The target is an SDR family NAD(P)-dependent oxidoreductase from Bacillota.

Target sequence, possibly a single domain: MKTLLVTGGTDGIGKGIATHYLKKGDRVIVIGSSVAKGNLYLSESTQLGVEERAIFLQADLSSVKEDKRIIEEVKSRFHSLDMVVFSATSHKTKKEYTETQEGFEFSFTLSYLSRFVLSFGFKELLGKIGCSHYR

Starting antibody Fv, with heavy (HC) and light (LC) chains each numbered sequentially: VH: EVQLVQSGAEVKKPGASVKVSCKASGYTFTDYRMYWVRQAPGQGLEWIGEIDPEFRETNFNEKFKSRATLTVDTSTSTAYLELSSLRSEDTAVYYCARLYSFDYWGQGTLVTVSS VL: DIQMTQSPSSLSASVGDRVTITCKASQNIYTFLAWFQQKPGKAPKGLIYSASSLQSGVPSRFSGSGSGTDFTLTISSLQPEDFATYYCQQRDSEPLTFGQGTKVEIK

Predicted complex (target, then binder):
Amino acid sequence: MKTLLVTGGTDGIGKGIATHYLKKGDRVIVIGSSVAKGNLYLSESTQLGVEERAIFLQADLSSVKEDKRIIEEVKSRFHSLDMVVFSATSHKTKKEYTETQEGFEFSFTLSYLSRFVLSFGFKELLGKIGCSHYR
Amino acid sequence: EVQLVQSGAEVKKPGASVKVSCKASGYTFTDYRMYWVRQAPGQGLEWIGEIDPEFRETNFNEKFKSRATLTVDTSTSTAYLELSSLRSEDTAVYYCARLYSFDYWGQGTLVTVSS
Amino acid sequence: DIQMTQSPSSLSASVGDRVTITCKASQNIYTFLAWFQQKPGKAPKGLIYSASSLQSGVPSRFSGSGSGTDFTLTISSLQPEDFATYYCQQRDSEPLTFGQGTKVEIK
């Protein structure tokens, strides 16, 4: 069994990736901001018989404070990660300058800063086999 | 209905190789890993290894790594276990199985290794 | 490698008895444990996945419990068809490992 973490894994391509690896017998941690979409992910996992390997962690990944919280939670619950997939994105398609609680631009924080923070935070879990994160 | 149907019993001499087939039906073959497990007469179960049919990625129990080969033919939804340099202690029933997402087992293939 | 130790190695019980089989892992495997039934000359049959989830078509007299290192399979009312050997298997880490089996004999 491998352990994967997928940001934005409750919807879109990220959910497709999560479901695919769950069927293969892997444990998949999905991170998403929507509790409703997270609960749907968990209920669908029960229908597939994979519920014990399907983990949902709620977080607003545009918040650096929440990125750090998620890093510590994952470190406390899991021995290692075999893959991290960064698929979280903003659904805001036009504008614009939207700030996070920490005063960063929302689309920048979600797309770049959170990936940077999470990549450093998960470094020791991605361990021994020259871990890569990719989409 | 998920079914795993294995090839028939084999009798081999020490030093030979055996190739066991496992034909899958009732599900999308490339979505699930295939596992190989053996059971010597009167003994417990032993994991040999696994293969991901989509990417052909394999993982082996270290005990078998030098002698076992796992392959697939996705056009026929068939998995193969080849075990080389056979010894008398390799006499066992060999199973293919789909695990983790409801468990399904093949009927088993008896491989007898005798001089 | 994660060692799986079953207890007892064998037991004899009467029809209607409550039977309990334990499985201990050498390290934390969370809930990634399965239970199998095997009758003589037959393939293993899945009973429980994820420590406590009953596989489809398995009678409700079978139940599983536990997490971490200590796990239990319970048969609430033993039936004649439950004569078999029972195995646990951990699915947390490779290599996948099985318990040595528990033979259940009906008096």

Every structure and binding effect described here is computed rather than measured.

## Variant 1

Are LC F32M and LC D92Y together predicted to favour binding or disfavour it?

Result: They disfavour it. In the starting design, LC F32 lies against target R27, which LC D92 only grazes. The variant cannot be placed reliably on the target, and neither mutation can be singled out.

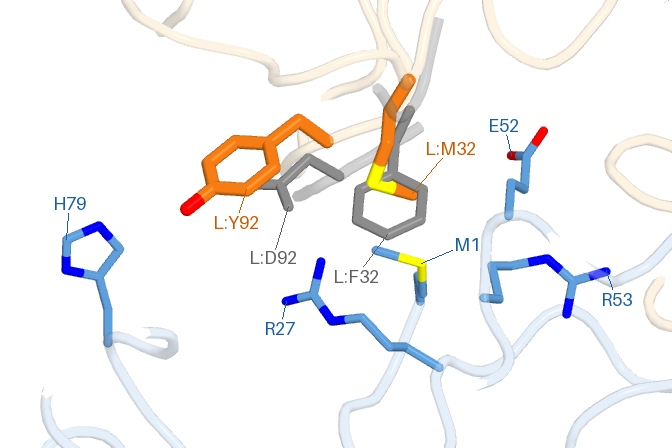
LC F32M and LC D92Y near target R27, E52 and R53, with old side chains grey, new ones orange and target residues blue. Throughout, dashed lines are the polar contacts of just the one model drawn; the text follows the consensus of the predictions, so the two can differ.

## Variant 2

Pick the word for predicted binding with HC S101L and LC N28A: stronger or weaker?

Result: Weaker. HC S101 hydrogen-bonds to target R53, while LC N28 has no lasting contact. Losing the serine hydroxyl may matter, but the pair yields no dependable structure to check.

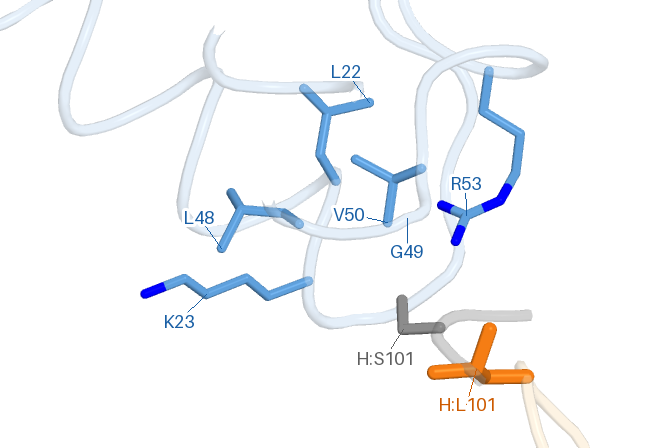
HC S101L near target L48, G49 and R53.

## Variant 3

If HC D31R goes into the binder, is the modelled complex more or less stable?

Result: Less stable. HC D31 sits at the edge of contact with target K23 and K24. Arginine plausibly repels these lysines, although the variant's binding mode is uncertain.

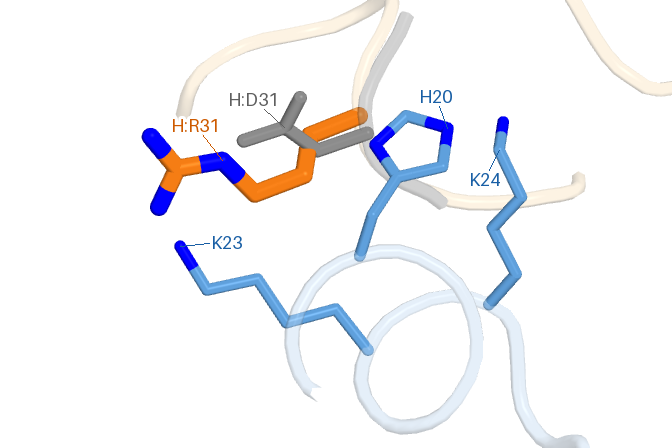
HC D31R, overlaid on the earlier pose, beside target H20, K23 and K24.

## Variant 4

True or false: with LC F32R and LC Y49R, predicted binding is looser than the starting design's.

Result: False; it is tighter, and this becomes the working design. The framework residue LC Y49 hardly reaches target E51, whereas arginine forms a salt bridge with it and rests against target G49. LC R32 replaces packing against target R27 with an encounter between like charges, so position 49 is the likelier source of the gain. The binder also shifts, adding a hydrogen bond from LC S50 to target E52 and losing the one from HC S101 to target R53.

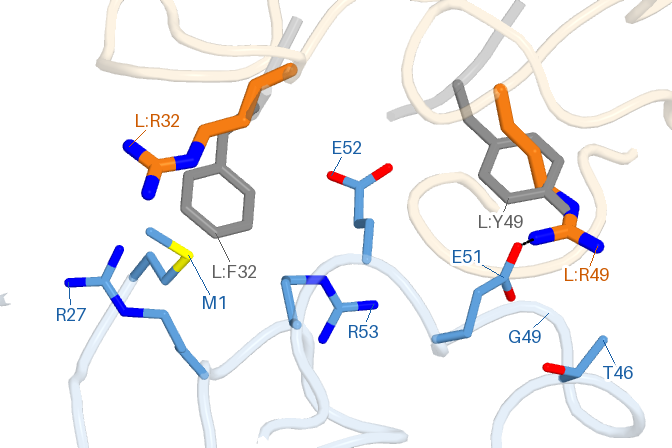
LC Y49R and LC F32R with target R27, G49 and E51.

## Variant 5

Put plainly, do HC R33E and LC S53V help or harm predicted binding?

Result: They harm it greatly. In the working design, HC R33 hydrogen-bonds to the backbone of target K24, and LC S53 to target E51. Neither new side chain normally donates hydrogen bonds, a possible cause that remains unconfirmed without a trustworthy structure.

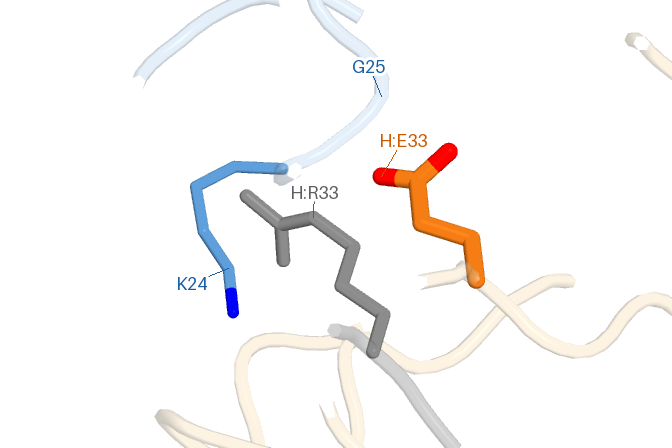
HC R33E beside target K24 and G25.

## Variant 6

Do HC R33H and LC R32K favour or disfavour modelled binding?

Result: Neither, it seems, and the working design stays. HC H33 still bonds to the backbone of target K24 and adds a hydrogen bond to target D26. LC K32 trades proximity to target R27 for a bond to the backbone of target E52. Losses elsewhere, including the salt bridge from HC D31 to target K23, may offset these gains.

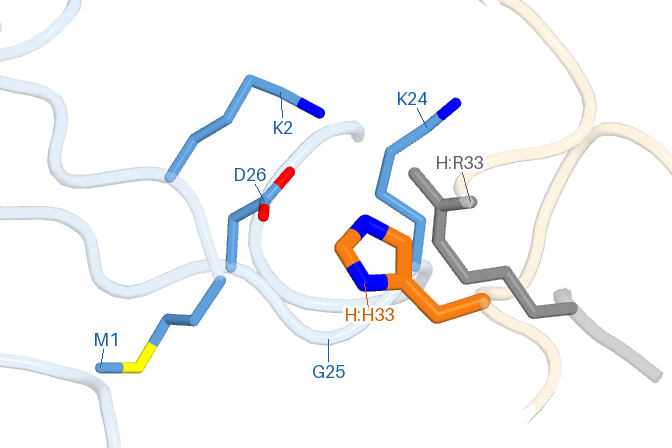
HC R33H with target K2, K24 and D26.

## Variant 7

Which word fits the expected binding of LC R49T: stronger or weaker?

Result: Weaker, by a wide margin. Short, neutral threonine cannot reproduce arginine's salt bridge to target E51 and probably misses target G49 too, though no reliable arrangement emerges.

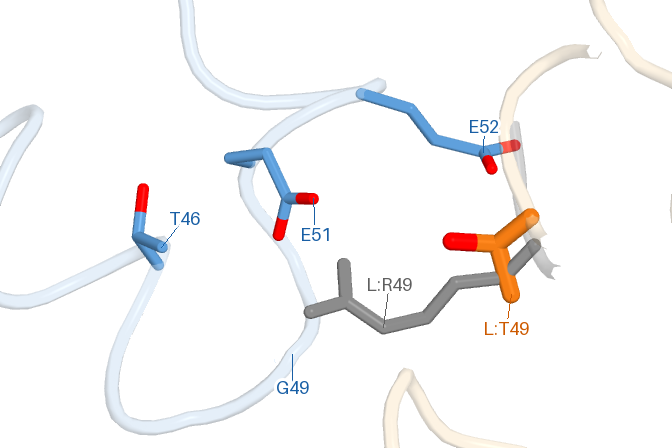
LC R49T, overlaid on the earlier pose, near target T46, G49 and E51.

## Variant 8

With HC Y100L and LC R32A, is the predicted complex more or less stable?

Result: More stable, and both mutations join the working design. In CDR-H3, HC L100 keeps tyrosine's backbone hydrogen bond to target R53 and adds packing against target G25. LC A32 only brushes target E52, but removes a positive charge beside target R27. Elsewhere, HC R33 gains a salt bridge to target D26, and LC R49 a bond to the backbone of target T46. Better fit, less repulsion or both could be responsible.

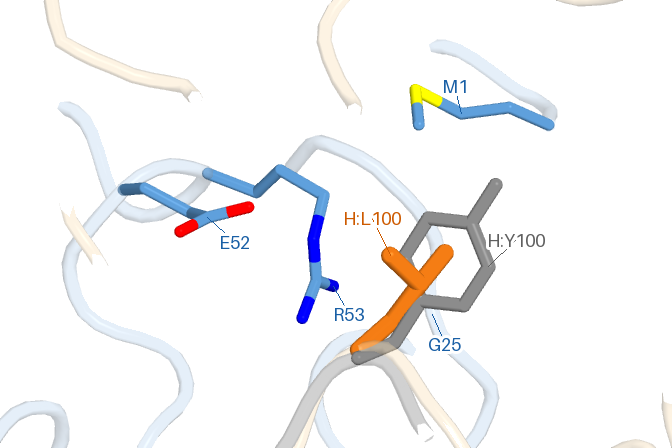
HC Y100L near target M1, G25 and R53.

## Variant 9

True or false: LC S53L is predicted to bind less tightly than the working design.

Result: False; it binds more tightly in the model and is carried forward. This CDR-L2 position exchanges a hydrogen bond to target E51 for packing against it. LC R49 now also packs against that glutamate, and HC L100 against target R53. Leucine may cover the glutamate's nonpolar stem and shelter its salt bridge.

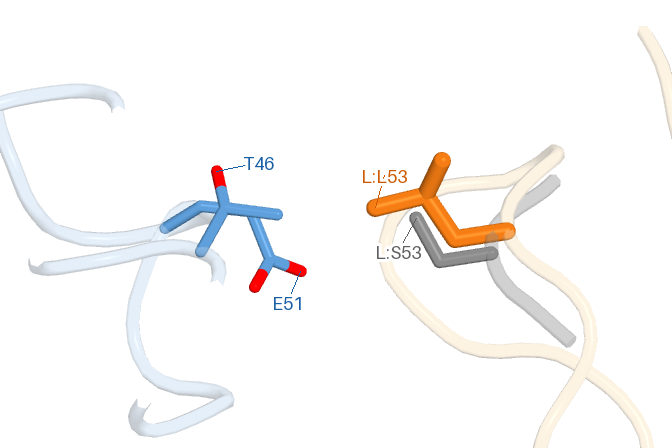
LC S53L beside target T46 and E51.

## Variant 10

In plain terms, does HC D31P help or harm computed binding?

Result: It harms it. Aspartate in CDR-H1 forms a salt bridge with target K23, while proline scarcely meets target K23 or K24. The lost charge pair is a likely cause, and HC E54 also loses its hydrogen bond to target H20.

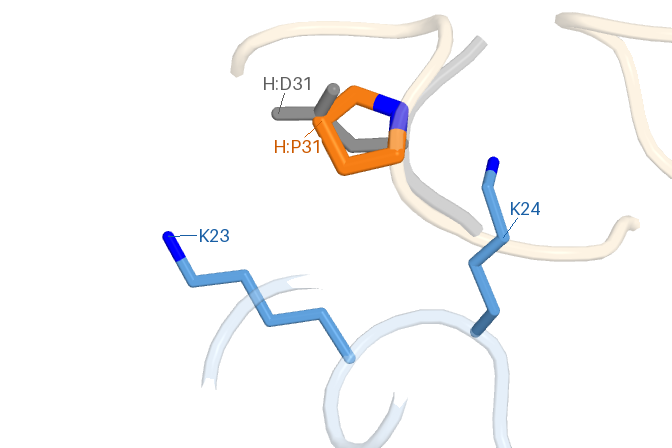
HC D31P beside target K23 and K24.

## Variant 11

Is HC S101F expected to favour binding or disfavour it?

Result: It strongly disfavours it. Serine hydrogen-bonds to the backbone of target L48; phenylalanine instead presses against target K23, G25, G49 and V50. Meanwhile HC D31 loses its salt bridge to target K23, and HC Y32 its packing there. The bulky ring seems to make its contacts at its neighbours' expense.

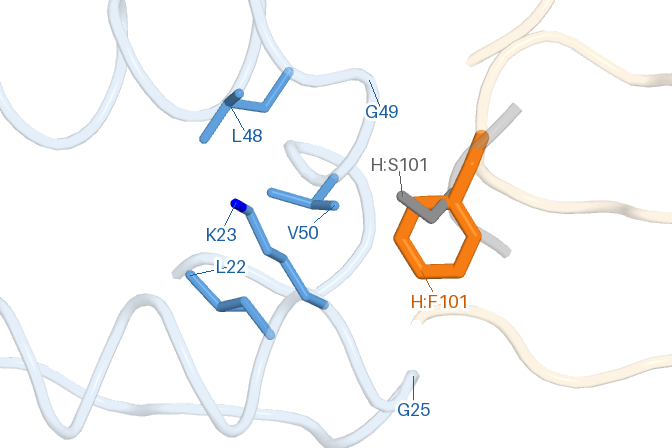
HC S101F among target K23, G25, L48, G49 and V50.

## Variant 12

Choose the word for modelled binding with LC R49H: stronger or weaker?

Result: Much weaker. Arginine holds target E51 and the backbone of target T46, whereas the shorter, mostly uncharged histidine finds no stable partner. The binder shifts and CDR-H1 loses contacts with target K23 and K24, suggesting that arginine helps set the overall orientation.

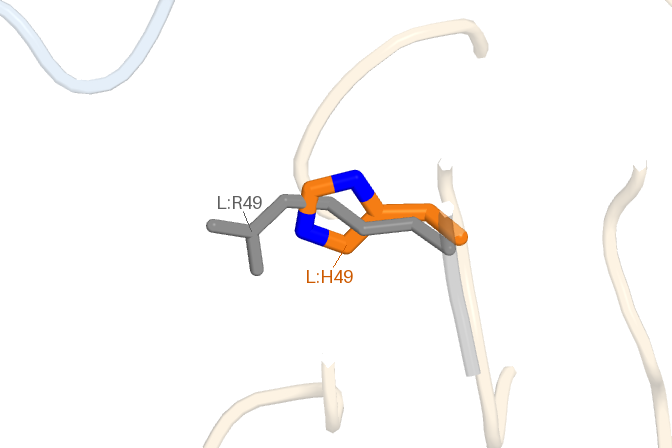
LC R49H, with the old binder overlaid on the new pose and no target residue near enough to draw.

## Variant 13

If LC R49K is introduced, is the computed complex more or less stable?

Result: Far less stable. Lysine keeps the salt bridge to target E51, but its packing moves from target E51 to G49, and its hydrogen bond from the backbone of target T46 to that of G49. Charge alone appears insufficient; arginine's reach and flat guanidinium group probably matter too.

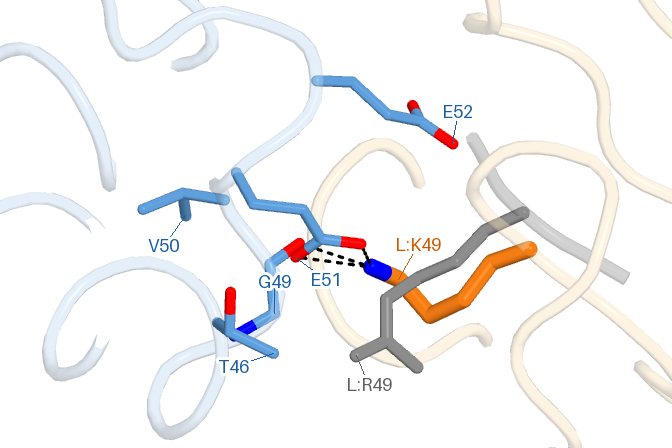
LC R49K with target T46, G49 and E51.

## Variant 14

True or false: with HC D31S and LC R49Y, predicted binding is looser than the working design's.

Result: True, and by a lot. HC S31 merely skims target K23 and K24. LC Y49 retains the bond to the backbone of target T46 and lies against target G49. The salt bridges to target K23 and E51 both disappear, and either loss may contribute.

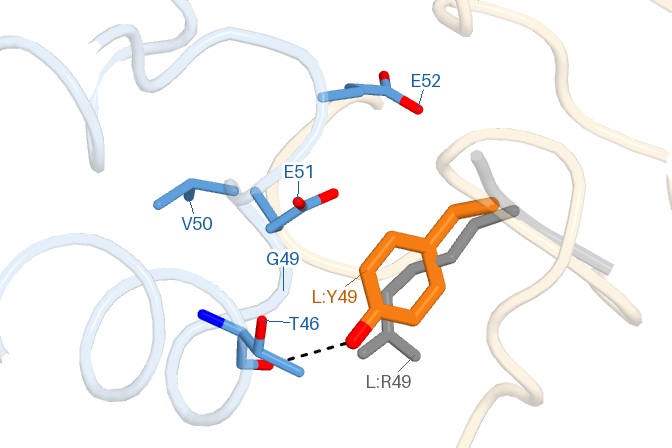
LC R49Y with target T46, G49 and E51.

## Variant 15

Simply put, are HC R33T and LC S50M expected to help or harm binding?

Result: They harm it severely. HC T33 keeps the bond to the backbone of target K24 but loses the salt bridge to target D26. LC M50 packs against target E52, giving up serine's hydrogen bonds to target E51 and E52. LC R49 also releases target T46. These polar losses plausibly add up, though their shares cannot be separated.

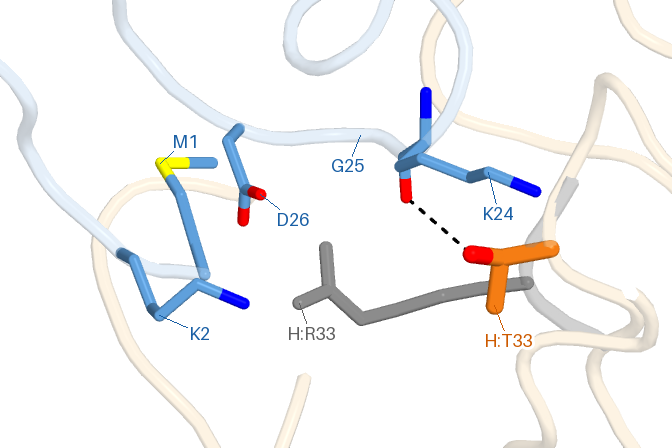
HC R33T near target K24, G25 and D26.

## Variant 16

Does HC D31E favour or disfavour predicted binding?

Result: Neither, apparently, so the working design keeps aspartate. Both acids form a salt bridge with target K23, suggesting that charge matters more here than exact length.

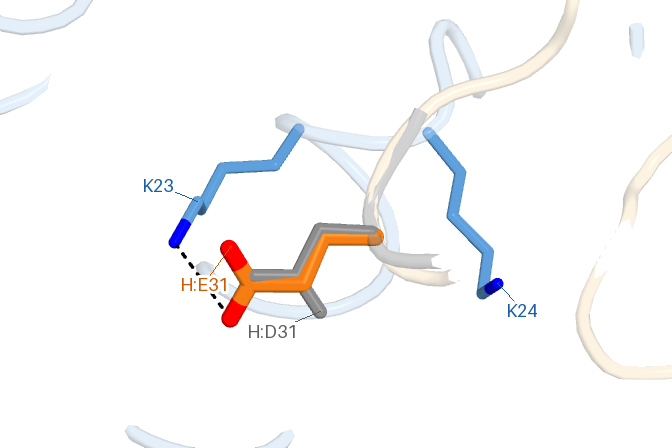
HC D31E beside target K23 and K24.

## The resulting design

The best design is variant 9, carrying HC Y100L with LC F32A, Y49R and S53L. It is predicted to bind far better than the starting design, with moderate confidence in the modelled interface.

Final sequence: VH: EVQLVQSGAEVKKPGASVKVSCKASGYTFTDYRMYWVRQAPGQGLEWIGEIDPEFRETNFNEKFKSRATLTVDTSTSTAYLELSSLRSEDTAVYYCARLLSFDYWGQGTLVTVSS VL: DIQMTQSPSSLSASVGDRVTITCKASQNIYTALAWFQQKPGKAPKGLIRSASLLQSGVPSRFSGSGSGTDFTLTISSLQPEDFATYYCQQRDSEPLTFGQGTKVEIK

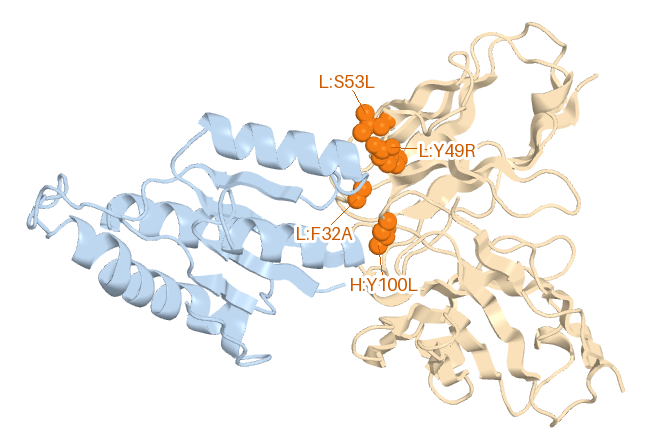
The whole final complex, with the target pale blue, the binder pale orange and side chains that differ from the start as orange spheres.

## What this target wants

Around target E51 and E52, the predictions favour arginine at LC 49, with leucine packing alongside at LC 53. LC S50 adds hydrogen bonds, and LC R91 a salt bridge.

Facing the target's lysines, they favour an acid at HC 31 for target K23. The unmutated HC D52 and E54 likewise pair with target K24, and HC E57 with target K2. HC 33 seems to need a side chain that can bond to target D26, as arginine does. In CDR-H3, small, polar serine suits HC 101. Leucine at HC 100 and alanine at LC 32 are favoured as a pair.

The predictions argue against replacing LC R49, even with lysine, removing the negative charge at HC 31, or putting a bulky hydrophobic residue at HC 101.